# Fitting a nanobody to S-adenosylmethionine tRNA ribosyltransferase

An aspartate sits at the end of a helix in this bacterial S-adenosylmethionine tRNA ribosyltransferase, a negative charge with an arginine close by on either side. Around it lies the site addressed by a 121-residue nanobody. All structures and binding effects here are computed predictions, with no experimental measurement behind them.

Target sequence: MSIPACANAVTTPSRSEIAQEIARQLSARGPGKSICPSEVARVLADDWRGLMDEVRAAAGEMMRDGRLRVTQGDADVDPEEASGPIRLRLPQDERRP

Starting nanobody: QVQLVESGGGVVQPGRSLRLSCAASGFEGFPVIMGWYRQAPGKQRELVASINVYVGRAYYADSVKGRFTISRDNSKNTMYLQMNSLKPEDTAVYYCAKRFWGDSGTPDAVWGQGTQVTVSS

Computed backbone of the complex, before any changes:
């Protein structure tokens, strides 16, 4: 009995998995550093360009939840509204004492 | 020691209003990104509203848009949630929170103790 090739179905990342990868990469980089959304997409999908909208949506949820900042040049932006390249960053508020 | 303390909850009839307060203490400066969350029995905690001074915006869950307003008073280190036109579906424990990252970039948060809001029909 052959098992259907389910790799494509099980490799589709969820919103939660995208958020976890954003958090993992930012944690690894540390405060003051940034990543671009394609760095997240390339880890999670072979067709990473097709994942880019979902990465922006996950970043928007995280930004609204206070878990990250999103920038374009020197300005903070909403990743679901901004056009063009963005950077994802750790918030640089106070750390837990 | 950092703390967030919620107040202003209670039992109200549908259509009434409540104003919640979240007093912040022990932070170096008033946090610029904070939010209100709620958790109804048997449900996951959800974001209700947040304020982000960097972007200059408040954000709201779809279920509360047009009814709830988040605001801050920097002189009192206090964030507010004005809840108008309350519905039984708004019944929950409401929490304020500040999310941040530790020295190694580990995700973290400070949560308040919660304040109960009950909208009885």

Numbering is sequential along each chain and follows no antibody scheme. In the starting model, that aspartate, target D65, meets binder Y37 from the framework and R99 from CDR3, the third binding loop. CDR3 also reaches the target's charged tail, while CDR2 faces an acidic loop.

Every replacement is made in the binder. Each candidate is compared with the baseline, the best design so far, and its replacements are kept only if it improves on that design.

## I33V+G105P

Carrying I33V+G105P, the modelled complex appears far less stable than the baseline. Binder I33 in CDR1 only grazes target G66, while the backbone of G105 in CDR3 hydrogen-bonds to target S27. The candidate cannot be placed reliably. Proline restricts the backbone and lacks an amide hydrogen, which could disturb the loop, but valine may share the blame.

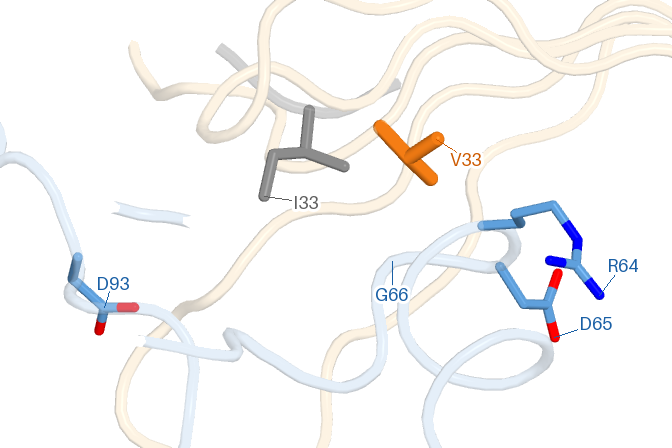
Binder I33V, with the old side chain in gray, the new one in orange, and target R64, D65, G66 and D93 in blue. Throughout, dashed lines are the polar contacts of just the one model drawn; only those that persist from model to model count as bonds in the text.

## V32Y+V55L

Under V32Y+V55L, interaction with the target is predicted to be strongly favored. In CDR2, V55 rests against target D76 alone, whereas the longer leucine also reaches target M63 and V77, plausibly burying more nonpolar surface. Neither valine nor tyrosine at CDR1 position 32 makes a lasting contact, though an indirect contribution remains possible. Both replacements enter the baseline.

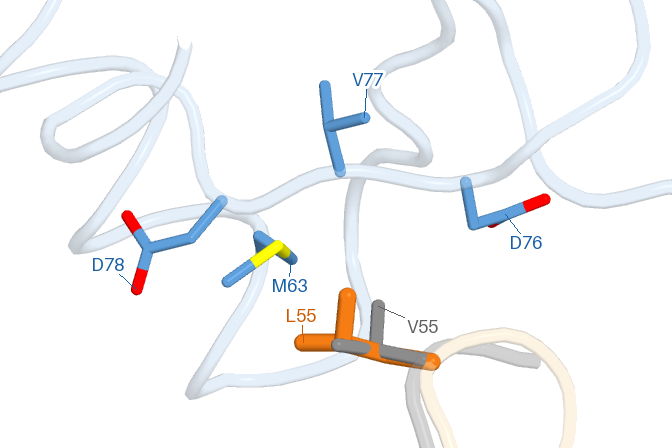
Binder V55L with target M63, D76, V77 and D78.

## Y59Q+R99K

With Y59Q+R99K, the binder's predicted hold loosens sharply. In CDR2, Y59 lies against target R64, which glutamine hardly reaches. Binder R99 forms a salt bridge with target D65, but lysine loses it and sits near the like charge of target R67. The binder shifts, and its Y37 and S50 lose hydrogen bonds to the helix end, suggesting that these contacts depend on one another.

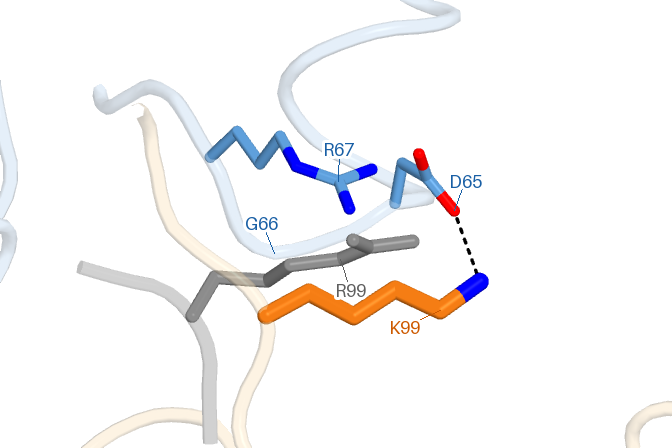
Binder R99K with target D65, G66 and R67.

## R99F+F100H

R99F+F100H makes predicted binding much weaker. In the baseline, R99 pairs with target D65, and its neighbor F100 lies along the target's tail from D93 to P97. No dependable arrangement emerges for the candidate. Phenylalanine cannot form the salt bridge, and the smaller, more polar histidine may cover the tail less well.

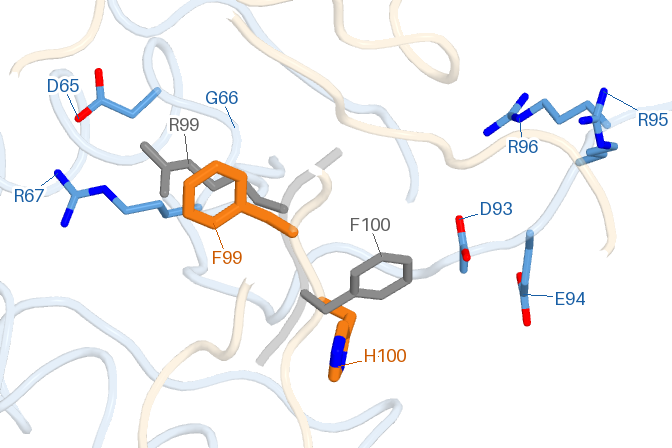
Binder R99F+F100H with target D65 to R67 and D93 to R96.

## R57K+F100Y

For R57K+F100Y, the computed effect is unfavorable for binding. In CDR2, R57 bridges both target D78 and E81, while lysine keeps only E81, perhaps because its compact charged tip spans less than arginine's guanidinium group. Binder Y100 retains only target E94 and R96 of the five tail residues that phenylalanine touches. New contacts from binder Y32 evidently do not compensate.

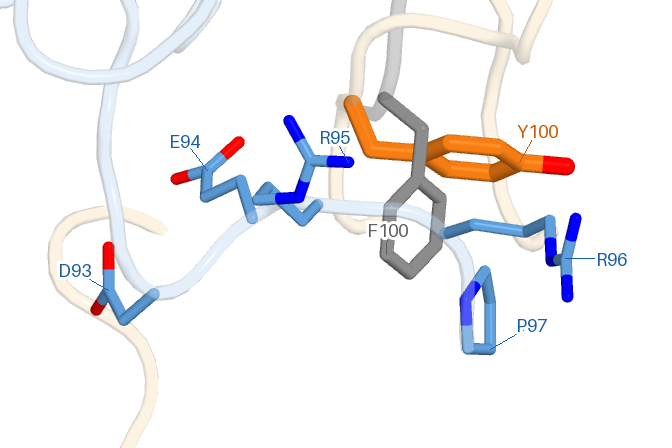
Binder F100Y with target D93 to P97.

## D108Q+A109Q

The modelled interaction of D108Q+A109Q loses much strength against the baseline. Both original CDR3 residues hold target R96, D108 by a salt bridge and A109 by a backbone hydrogen bond. The candidate's placement is uncertain, so lost charge at 108 and added bulk at 109 are only possible explanations.

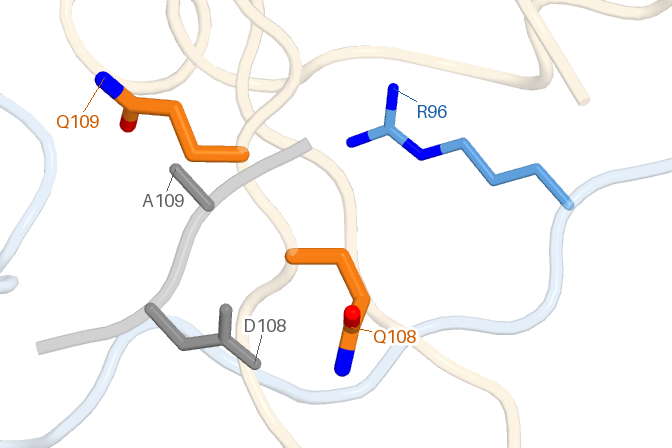
Binder D108Q+A109Q with target R96.

## R99F+F100R

Carrying R99F+F100R, the computed complex appears far less stable than the baseline, and it has no trustworthy geometry. The binder again gives up the arginine that pairs with target D65, along with the ring that covers the tail. An arginine one position later seems no substitute, possibly because it would lie near target R95 and R96.

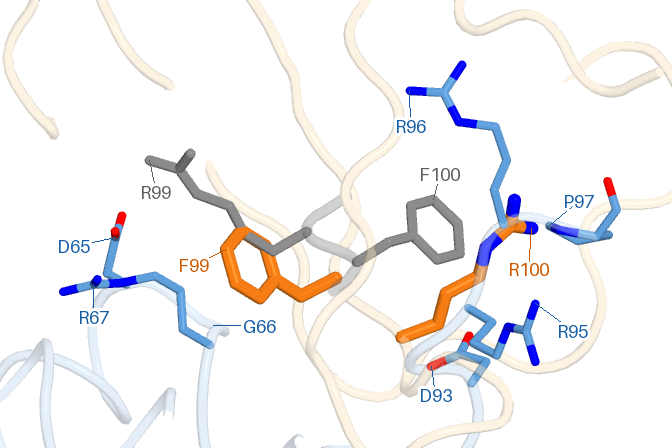
Binder R99F+F100R laid onto the earlier design's pose, with target residues including D65, R67, R95 and R96.

## A109Q+V110W

Under A109Q+V110W, interaction is expected to be strongly disfavored. At the end of CDR3, the A109 backbone bonds to target R96, and V110 just brushes that residue. The candidate finds no convincing fit. Two larger side chains may distort the base of the loop, although no contacts are available to confirm this.

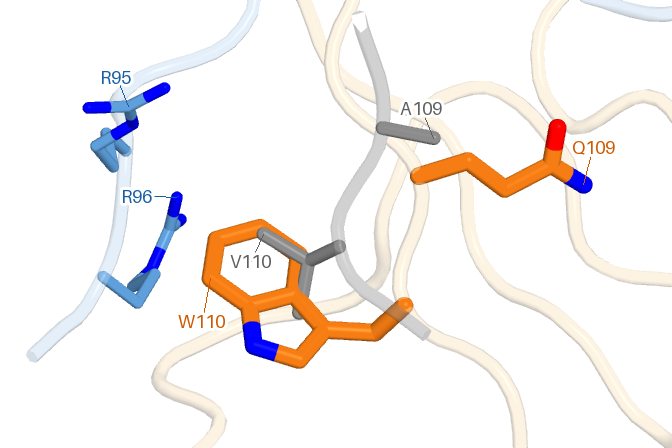
Binder A109Q+V110W with target R95 and R96.

## Y54D+W101E

With Y54D+W101E, the predicted hold loosens greatly. In CDR2, Y54 touches target R69, D76 and Q92, hydrogen-bonding to the last. In CDR3, W101 nestles among target A23, M62, R67, L90 and E94 and bonds to the R67 backbone. The new contacts are unresolved, but two carboxylates probably fill these spaces poorly and may repel target D76 and E94.

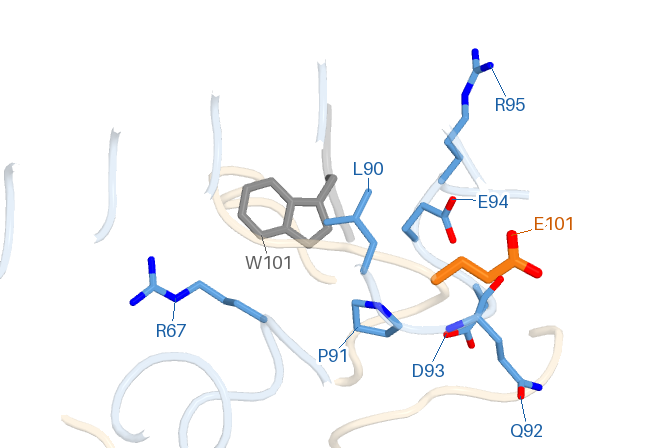
Binder W101E laid onto the earlier design's pose, with target R67 and L90 to R95.

## R99V+W101F

R99V+W101F makes computed binding much weaker, leaving no reliable model of the complex. Valine cannot replace the salt bridge from binder R99 to target D65. Phenylalanine keeps position 101 aromatic but lacks the indole NH that can bond to the backbone of target R67. Either loss could matter.

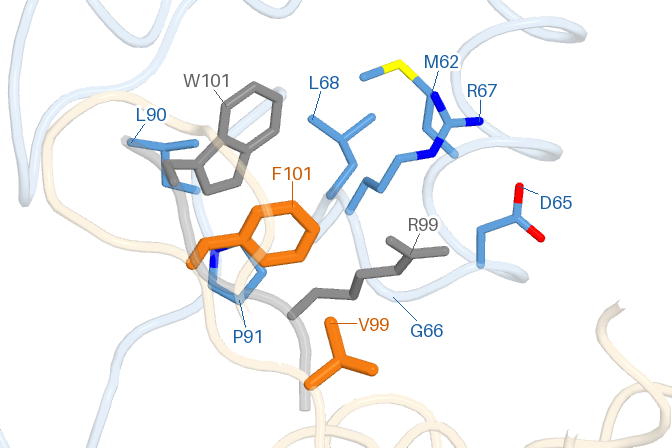
Binder R99V+W101F with target M62, D65 to L68, L90 and P91.

## Y54S+W101L

For Y54S+W101L, the predicted effect is highly unfavorable for binding. Of the partners held by the two aromatic residues, serine keeps only target D76 and leucine only target L90. The hydrogen bonds at both positions disappear and the binder moves, suggesting that these smaller side chains leave too little to anchor it.

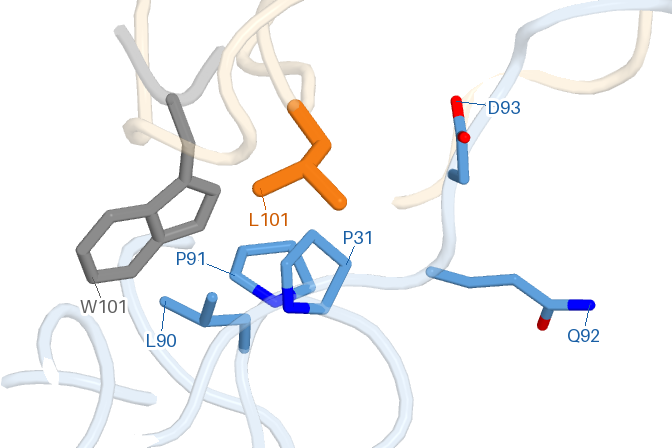
Binder W101L, with the old binder laid onto the new pose, beside target P31 and L90 to D93.

## W101Y+G105A

The computed interaction of W101Y+G105A loses considerable strength against the baseline. Tyrosine keeps the bond to the backbone of target R67 and adds one to G66, but it gives up target A23 and M62. Binder A105 leans on target L26 and S27 without glycine's hydrogen bond to S27. A poorer fit against this helix may be responsible, through either replacement.

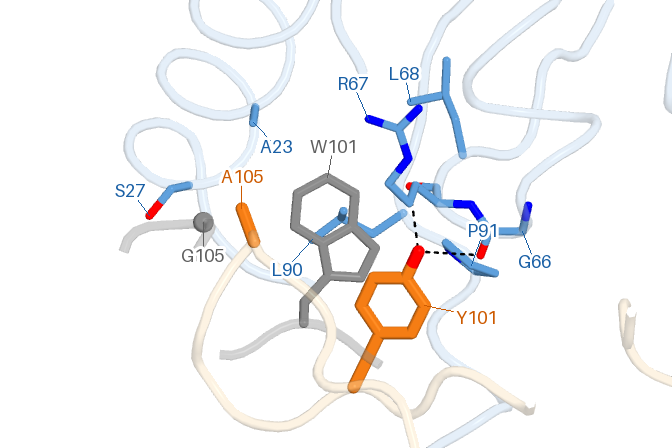
Binder W101Y+G105A, with the old binder laid onto the new pose, beside target residues including A23, S27, G66, R67 and L90.

## Y59D+R99K

Carrying Y59D+R99K, the modelled complex appears far less stable than the baseline. Aspartate might in principle pair with target R64, where binder Y59 rests, and lysine with target D65, yet no credible arrangement results. Complementary charge alone seems insufficient here, perhaps because the flat tyrosine and guanidinium groups also supply shape.

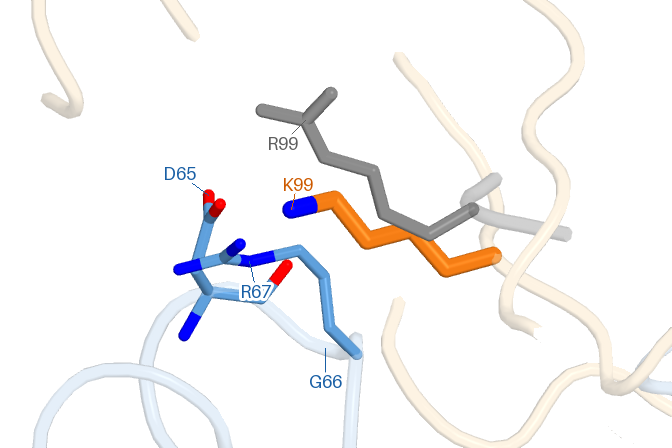
Binder R99K laid onto the earlier design's pose, with target D65, G66 and R67.

## F100W+G105L

Under F100W+G105L, interaction is predicted to be heavily disfavored. Although larger than phenylalanine, binder W100 covers less of the tail, touching only target R96 and P97. Binder L105 loses glycine's backbone bond to target S27 and scarcely meets it. Binder W101 also loses its backbone bond to target E94, so the added bulk may displace CDR3.

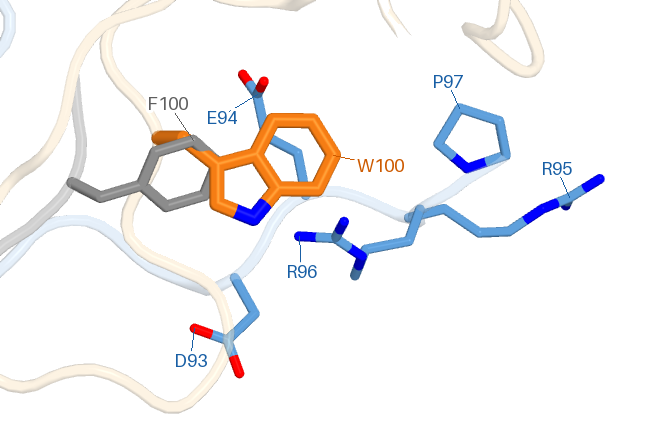
Binder F100W with target D93 to P97.

## R57L+V110I

With R57L+V110I, the modelled hold loosens markedly. Leucine forfeits the salt bridges to target D78 and E81 and finds no steady partner. Binder position 110 stays peripheral, skimming target P97 instead of R96. The lost charge pairs are therefore the likelier cause.

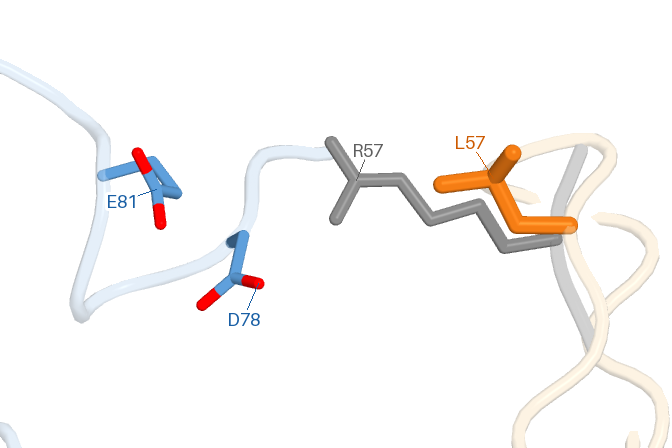
Binder R57L with target D78 and E81.

## Y54E+R57H

Y54E+R57H makes predicted binding much weaker. Glutamate gains a salt bridge to target R69, but it loses tyrosine's bond to target Q92 and lies close to the negative D76. Histidine, shorter than arginine and mostly neutral, holds neither target D78 nor E81. CDR2 probably becomes too negative for this acidic loop.

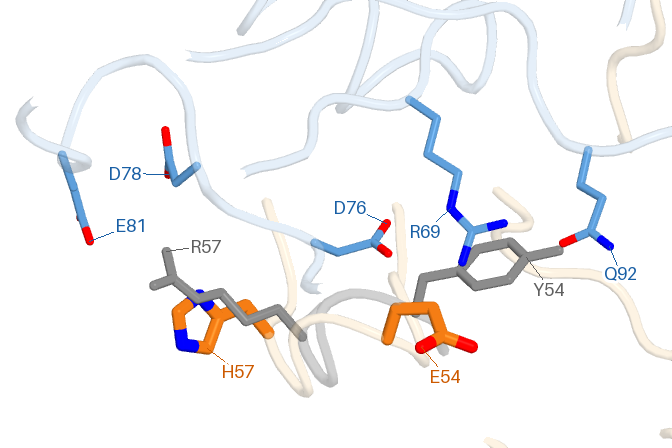
Binder Y54E+R57H with target R69, D76, D78, E81 and Q92.

## Y54N+S104G

For Y54N+S104G, the computed effect is favorable for binding. Asparagine gives up tyrosine's contact with target R69 but hydrogen-bonds to both target D76 and Q92, as suits a neutral amide that can donate and accept. In CDR3, position 104 only brushes target S27 before and after, though glycine may let the loop relax.

The binder shifts, bringing its CDR1 residues G26 and F27 onto the tail at target R96 and E94, respectively. Neither replacement can be credited alone, and both enter the baseline.

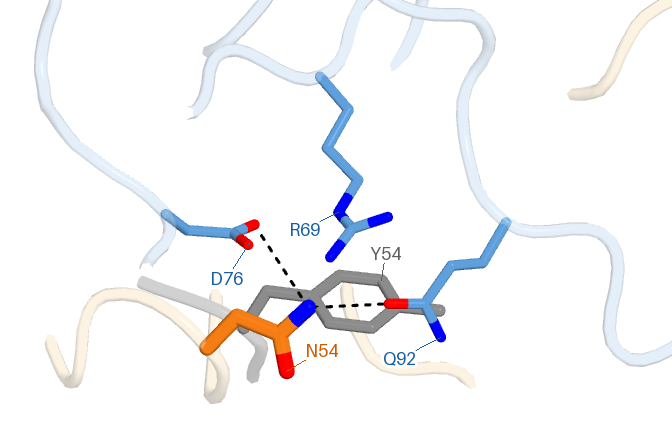
Binder Y54N with target R69, D76 and Q92.

## E28M+R99W

The predicted interaction of E28M+R99W loses strength against the new baseline. In CDR1, methionine preserves glutamate's tail contacts and adds packing against target E94. Tryptophan still covers target D65, G66 and R67, but without arginine's salt bridge and hydrogen bond to D65. Those missing polar links plausibly explain the decline, along with the lost bond from binder G105 to target S27.

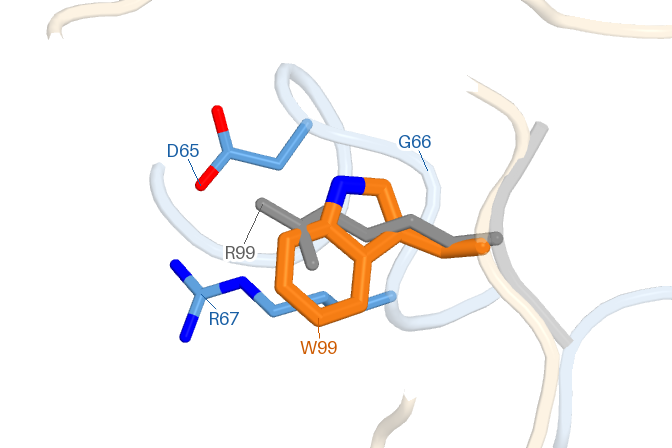
Binder R99W with target D65, G66 and R67.

## F27L+I33V

Carrying F27L+I33V, the modelled complex appears far less stable than the baseline. Binder F27 lies against target E94 and R95 and bonds through its backbone to R96, whereas leucine makes no lasting contact. Its neighbors G26 and E28 lose their backbone bonds to the tail too. Valine touches target G66 as isoleucine does, which points toward the missing ring without clearing I33V.

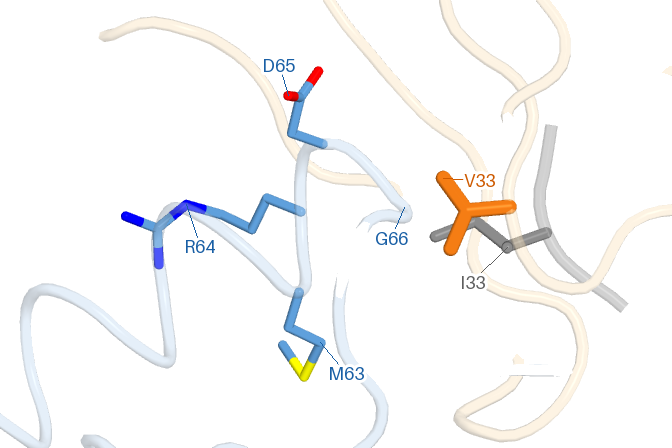
Binder I33V with target M63 to G66.

## V32Y+Y54N+V55L+S104G

The best design overall carries these four replacements. It is predicted to bind far better than the starting nanobody, and its interface is modelled with confidence.

Final nanobody: QVQLVESGGGVVQPGRSLRLSCAASGFEGFPYIMGWYRQAPGKQRELVASINVNLGRAYYADSVKGRFTISRDNSKNTMYLQMNSLKPEDTAVYYCAKRFWGDGGTPDAVWGQGTQVTVSS

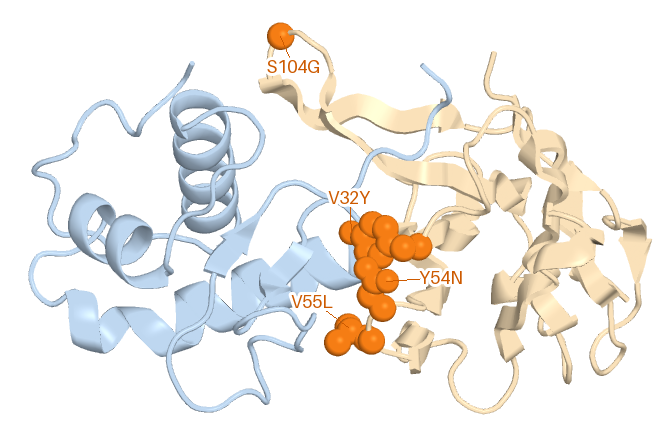
The whole final complex, with the target in pale blue, the binder in pale orange, and the side chains changed by V32Y+Y54N+V55L+S104G as orange spheres.

## What this target wants from a binder

At the helix end, the predictions favor arginine at binder position 99 paired with target D65, supported by binder Y37 on the same aspartate and Y59 against target R64. For the acidic loop and its surroundings, they favor a neutral amide at binder 54 between target D76 and Q92, leucine at 55 reaching target M63 and V77, and arginine at 57 spanning target D78 and E81.

In CDR3, the models prefer tryptophan at 101 against target A23, L26, L90 and P91, with glycines at 104 and 105 beside target S27. The tail is held by phenylalanines at binder 27 and 100, backbone hydrogen bonds from CDR1, and a salt bridge from binder K98 to target E94.

The predictions argue against acids at binder 54, substitutes for either arginine or for the rings at 27, 59, 100 and 101, and added bulk at 105, 109 or 110. Because every replacement is tested in a pair, these preferences at single positions remain inferences.